# Reading a minibinder's interface with a Sphingomonas acetyltransferase

We begin with a 63-residue minibinder of three helices, sitting against an acetyltransferase (GNAT) domain-containing protein from an unclassified Sphingomonas. Every structure and binding outcome we discuss is computed, and none has been measured.

Here is the target: MAMIPVDLPPALVAQGIALRQERDDDILFLTELYASTRAGELELLPHWTDSDKAAFVVQQFAAQRHHYRTTLTDVHFAVVEHGGQPIARLYVQLRRNAMQLIDITLRPERRGAGLGSALITAVIDSAVRRRLDVGLFVERYSAALPLYRRLGFTTLAEHDIYLEMERRQDAGQLKTAS

And here is the starting binder: MNEKEKAKDSDKIFEELYKEFVERYGHVDEETKKFFRKLIKIAIDNGSSPEIVEYLLRFIFPR

In silico complex, binder last:
């Protein structure tokens, strides 16, 4: 089994943040995490019962999980822990010329306090050390767009509900004249 | 409409929506199609537009 190709900075490690491979017994945590990202779309279905909404989201997550494991190669499915407790998922894929950030999702109570930015920065730094760009797809109206742009991502293409973005490994560096 | 007629309508609706999905995202494997059928059936059983459900399926497959 290959090591997760993301190195956490000492400051996060000192706070008790760690990465580990996802395990089968994470399934309840991961399902709850996925459900937390779907609340807005479920508002389109106001007359569904809570039970039917939950069943839909469970099936939606199961489909995504199956898709990632059957169609993508060289994906590291990491769980982020704080003090031994799972607080996020962080999925990265190594490609020939890029590290792809497949997914980063934090528990709702961990959002808005800089942890997401710190984790994305760790991915960026790890990719730069490997001489790789970083790629990702982000939902068109995601609140994360200003953050990605601030970190040097630019839009390569628009694909329906997603923006395809890239950060080149030399973004934010002064280039030496040759 | 009895359960058999609903099931036939559900399959027909699924095939139409899957054709549109394929044009946008390409084919998926048979296991994923089974998940899509379940999701469409949930929408039909709740009286919702299957087109809204197809929109929600798009959040599963970032490229």
């Amino acid at each position: 089994m290959a090591m997760i190709p993301v190195d956490l900075p000492p400051a996060l490690v000192a706070q008790g943040i760690a990465l580990r491979q996802e395990r089968d017994d994470d399934i309840l945590f991961l399902t709850e995490l996925y459900a937390s990202t779907r609340a807005g779309e479920l508002e389109l279905l106001p007359h569904w019962t809570d039970s039917d909404k939950a069943a839909f989201v469970v099936q939606q997550f199961a489909a995504q999980r199956h898709h990632y494991r059957t169609t993508l190669t060289d994906v590291h499915f990491a769980v982020v822990e704080h003090g031994g407790q799972p607080i996020a998922r962080l999925y990265v894929q190594l490609r020939r010329n890029a590290m792809q950030l497949i997914d980063i999702t934090l528990r709702p109570e961990r959002r808005g306090a800089g942890l997401g930015s710190a984790l994305i920065t760790a991915v960026i730094d790890s990719a730069v050390r490997r001489r790789l760009d970083v790629g990702l797809f982000v939902e068109r109206y995601s609140a994360a767009l200003p953050l990605y742009r601030r970190l040097g991502f630019t839009t390569l293409a628009e694909h329906d509900i997603y923006l395809e973005m890239e950060r080149r490994q030399d973004a934010g560096q002064l280039k030496t004249a040759s | 409409m009895n359960e058999k007629e609903k099931a036939k309508d559900s399959d027909k609706i699924f095939e139409e929506l899957y054709k549109e999905f394929v044009e946008r995202y390409g084919h998926v494997d048979e296991e994923t199609k089974k998940f899509f059928r379940k999701l469409i059936k949930i929408a039909i059983d709740n009286g919702s537009s299957p087109e809204i459900v197809e929109y929600l399926l798009r959040f599963i497959f970032p490229r």

The binder's second helix lays Phe35, Leu39 and Ile42 along a largely helical surface that includes the target's Trp48, Phe56 and His66. Its third helix runs past the target's Glu41 and Gln60, and its tail reaches the target's Phe137 and Tyr162. Each mutant is compared with the best design so far, which we call the parent.

## Around the target's His66 and His67

For the E31M, F61Y mutant, predicted affinity holds about steady. Binder position 31 lies against the target's His66 as either glutamate or methionine, and position 61 meets the target's His67 with or without the hydroxyl. The new side chains seem to do the same jobs, so we keep the parent.

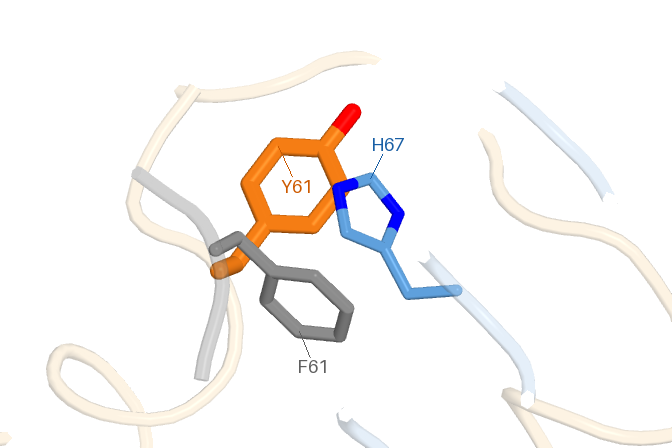
F61Y beside the target's His67, with the old side chain gray, the new one orange and the target's residues blue. In every panel, a dashed line is a polar contact in that particular model; the text goes by what most predictions agree on, which may be fewer bonds.

If D29H and E31N were made, binding would probably be compromised. In the parent, both binder residues touch the target's His66, and Asp29 hydrogen-bonds to it. Losing both carboxylates may cost a polar anchor, but the mutant cannot be placed reliably, so we have no new contacts to inspect. We leave it behind.

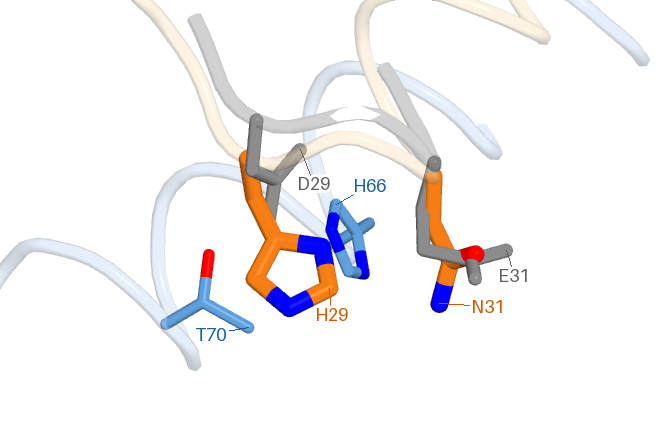
D29H and E31N near the target's His66 and Thr70, with the mutant laid onto the parent's pose.

## From the target's Trp48 to its strands

Under I42M, the modelled interface becomes stronger. In the binder's second helix, Ile42 touches the target's Trp48 and Phe56, while methionine keeps only Trp48. Elsewhere, the binder's Val53 gains Trp48, and its Phe35 shifts from the target's Ala62 and His66 toward Gln59. A flexible, unbranched chain may let the helix settle better, though these contacts offer no clear explanation. This mutant becomes the parent.

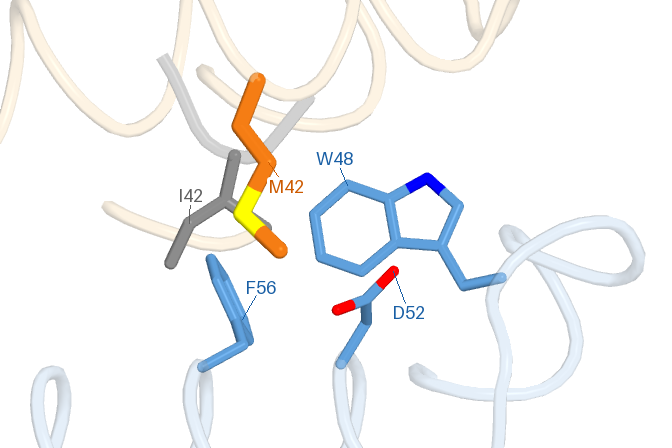
I42M with the target's Trp48, Asp52 and Phe56.

Under N46L and R63Q, predicted affinity goes up. The binder's Asn46 touches the target's Trp48; leucine keeps that contact, with a greasier surface for the indole ring, and also reaches Asp52. At the binder's tip, Arg63 only leans on the target's Phe137. Glutamine adds packing with Ile102 and hydrogen bonds to Arg95 and Gln100, while its backbone bonds to His67. A neutral amide plausibly suits a site near a target arginine, but we cannot divide the credit. We carry both forward.

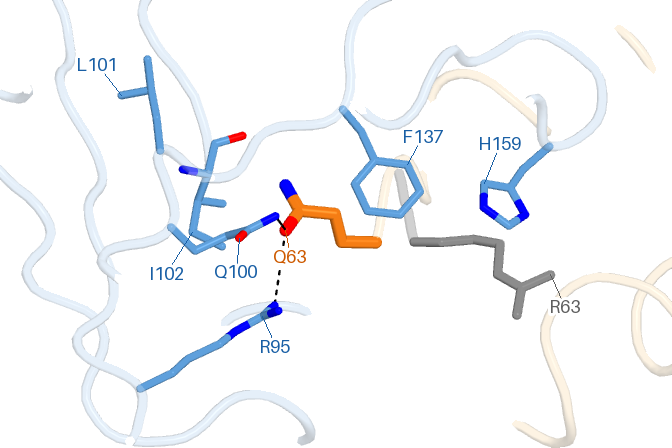
R63Q among the target's Arg95, Gln100, Ile102 and Phe137.

For P62L, the prediction is improved binding. In the binder's tail, Pro62 rests on the target's Phe137 and Tyr162, whereas Leu62 makes a backbone hydrogen bond to Tyr162. Removing proline frees the backbone, which may let the tail reseat. The binder's first helix also engages, with Arg24 bonding to the target's Tyr162 and Tyr25 reaching His67 and Thr71, although the binder's Arg58 loses contacts. We keep the leucine.

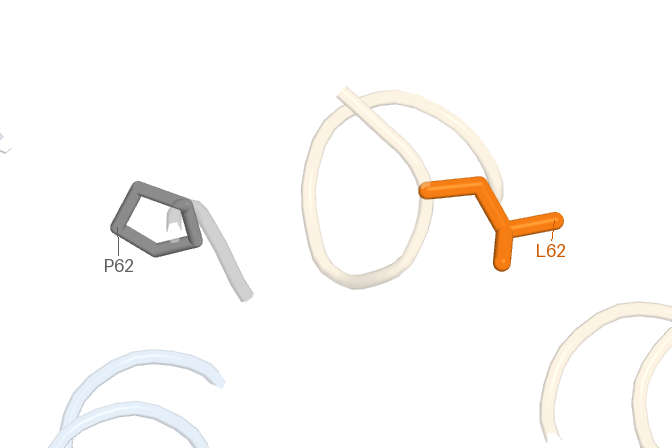
P62L with the old binder laid onto the new pose, and no target residue close enough to be drawn.

In this binder, M42F is predicted to reduce binding sharply. By now the binder's Met42 has settled against the target's Ala55, Phe56 and Gln59. Phenylalanine meets Trp48 and Asp52 instead, and the first-helix contacts we just gained disappear. The rigid ring probably cannot fit where methionine lies, so methionine stays.

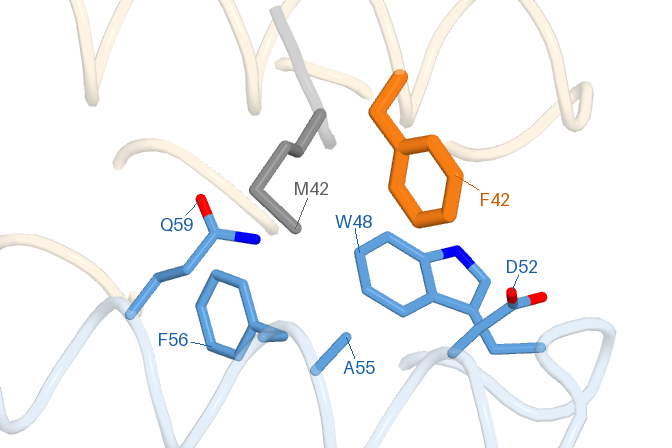
M42F with the target's Trp48, Asp52, Ala55, Phe56 and Gln59.

## The binder's third helix and its flanking loops

For the S48N, F61T mutant, predicted affinity declines steeply. The parent's Ser48, in the loop before the third helix, hydrogen-bonds to the target's Trp48, and its Phe61 covers the target's Ala63 and His67. The mutant finds no dependable binding position. Shrinking a ring to threonine could leave a gap, but either mutation might be responsible, and we keep neither.

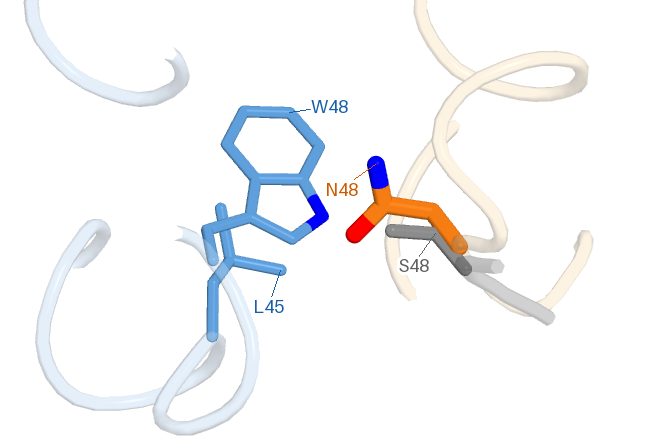
S48N beside the target's Leu45 and Trp48.

If I60T were made, binding would probably be little changed. The binder's Ile60 sits against the target's Gln60, Ala63 and Gln64. Threonine touches only Gln60, but hydrogen-bonds to it. Among these glutamines, a polar bond may make up for lost packing. With no clear gain, we stay with isoleucine.

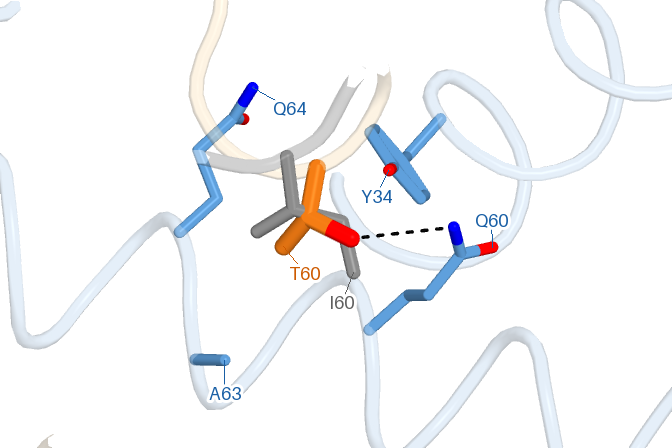
I60T with the target's Tyr34, Gln60, Ala63 and Gln64.

Under L56M and F59R, the interface is expected to become stronger. At binder position 56, methionine meets the same target residues as leucine: Glu41, Leu45 and Phe56. At position 59, phenylalanine rests on the target's Glu139 and Ile161. Arginine keeps those contacts, forms salt bridges with Glu41 and Glu139, and adds a backbone hydrogen bond to Tyr162. The glutamates plausibly offset repulsion from the target's nearby Arg38, though this pair does not isolate arginine's contribution. Both enter the parent.

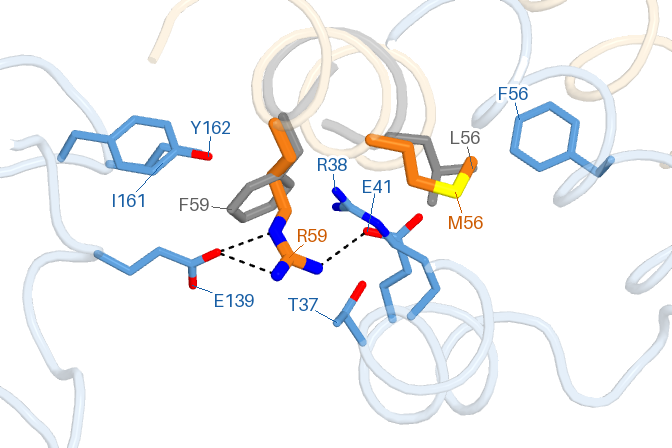
F59R and L56M with target residues including Arg38, Glu41, Phe56 and Glu139.

Under D9L and S48T, computed affinity goes up. Binder position 9, in the first helix, has no lasting target contact before or after, so any effect there is presumably indirect. At position 48, serine's hydrogen bond to the target's Trp48 gives way to threonine's packing against Leu45. Next door, the backbone of the binder's Gly47 now bonds to the target's His47 and Trp48. The extra methyl may help seat this loop, but the mutations come together, and we keep both.

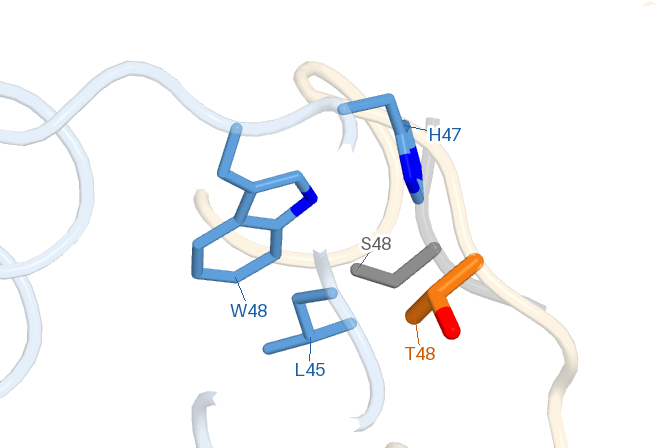
S48T beside the target's Leu45, His47 and Trp48.

For R59G, the prediction is impaired binding. The binder's Arg59 bridges the target's Glu41 and Glu139, while glycine merely grazes Tyr162. The tail loses contacts with the target's Tyr162 and Ile102 too, despite new hydrogen bonds elsewhere. We can infer that the long, charged side chain is useful, though glycine may also loosen the helix. Arginine stays.

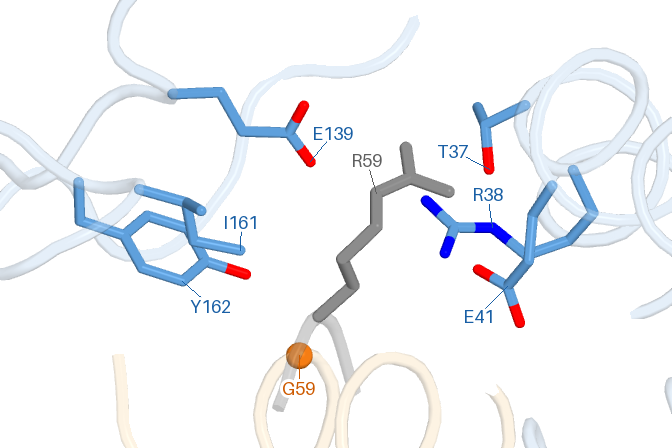
R59G with target residues including Arg38, Glu41, Glu139 and Tyr162.

In this binder, D29Q with M56K is expected to reduce binding severely. The parent's Asp29 hydrogen-bonds to the target's His66, and its Met56 lies against the target's Glu41, Leu45 and Phe56. No trustworthy complex emerges for the mutant. Lysine would bring a charge into a partly greasy site, yet this is also another failure involving Asp29, so the cause remains open. The parent stands.

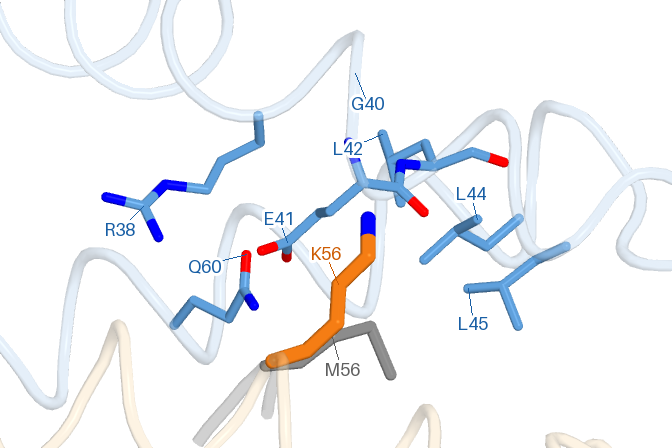
M56K near the target's Glu41, Leu44 and Leu45, with the mutant laid onto the parent's pose.

For the M56L mutant, predicted affinity declines. Leucine still touches the target's Glu41 and Phe56 but loses Leu45, and the binder's Gly47 loses its bond to the target's Trp48. Leucine did reach Leu45 in an earlier parent, so methionine's length and flexibility may matter particularly in the present arrangement. This reversal isolates a preference for methionine, which we retain.

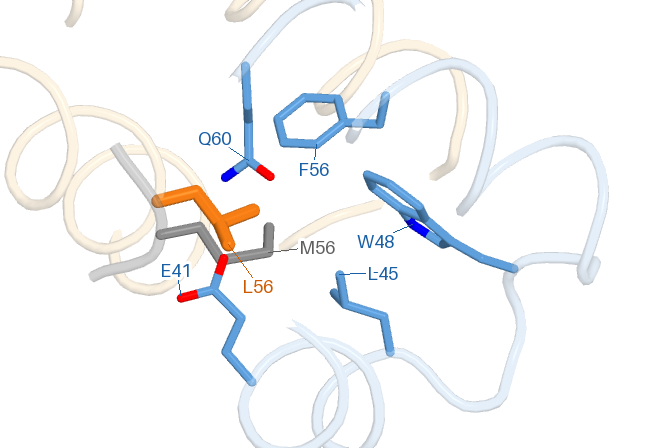
M56L with the target's Glu41, Leu45, Trp48 and Phe56.

## The binder's second helix

If L46Y were made, binding would probably be weakened. Tyrosine touches the same target residues as leucine, Trp48 and Asp52, so the local contacts do not explain the result. Far away, the binder's Gln63 loses its packing on the target's Ile102 and Phe137, perhaps because the bulkier ring shifts the whole binder. We keep leucine.

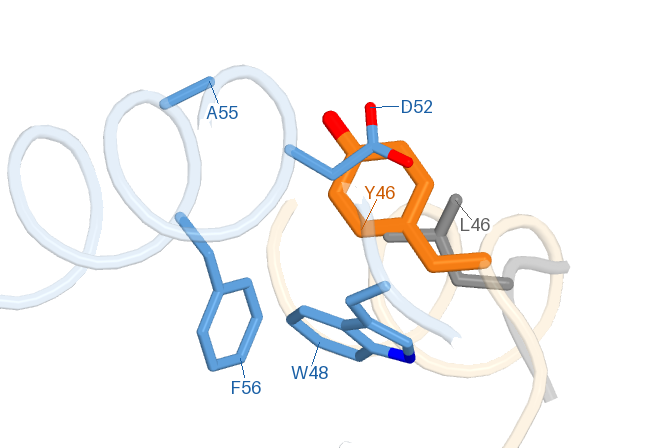
L46Y with the target's Trp48, Asp52, Ala55 and Phe56.

Under L39A, the modelled interface becomes much weaker. The binder's Leu39 spans the target's Phe56, Gln59 and Gln60, while alanine reaches only Phe56. The binder's Met42 and Ala43 also lose contacts. Removing most of the side chain probably hollows out the middle of the interface, so leucine remains.

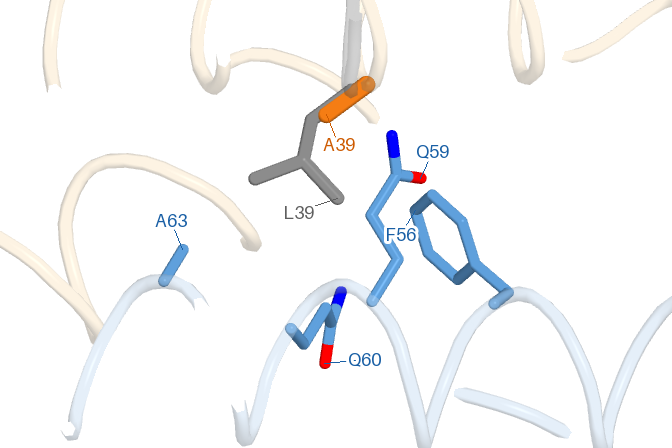
L39A with the target's Phe56, Gln59, Gln60 and Ala63.

## What this target wants

Our best design carries D9L, I42M, N46L, S48T, L56M, F59R, P62L and R63Q. It has a confidently modelled interface and is predicted to bind far better than the start.

Its sequence is: MNEKEKAKLSDKIFEELYKEFVERYGHVDEETKKFFRKLIKMAIDLGTSPEIVEYMLRRIFLQ

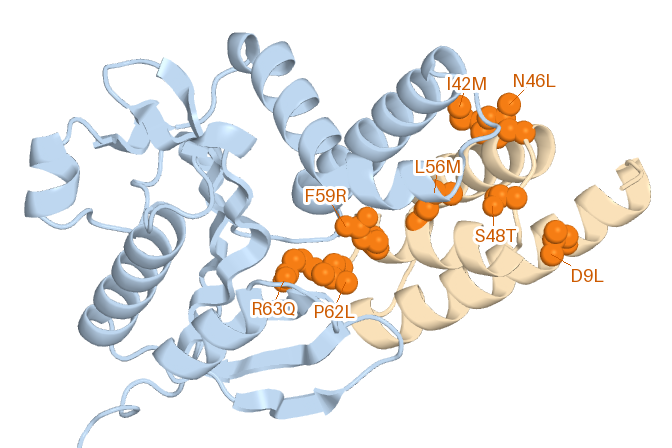
The final complex, with the target pale blue, the binder pale orange and side chains that differ from the start as orange spheres.

The predictions favor nonpolar, non-aromatic side chains around the target's Trp48 and Phe56: leucine at binder positions 39 and 46, and methionine at 42 and 56. They disfavor rings at 42 and 46, and alanine at 39. Toward the target's strands, they favor arginine over glycine at binder position 59, between the target's Glu41 and Glu139, and leucine over proline at 62.

The binder's Gln63, Thr48 and Leu9 belong to favored designs, though each arrives with a partner mutation. On similarly paired evidence, the predictions favor keeping Asp29 by the target's His66, keeping an aromatic ring at binder position 61 against the target's His67, and avoiding lysine at 56. Binder position 60 is more forgiving, with isoleucine and threonine predicted to serve about equally well.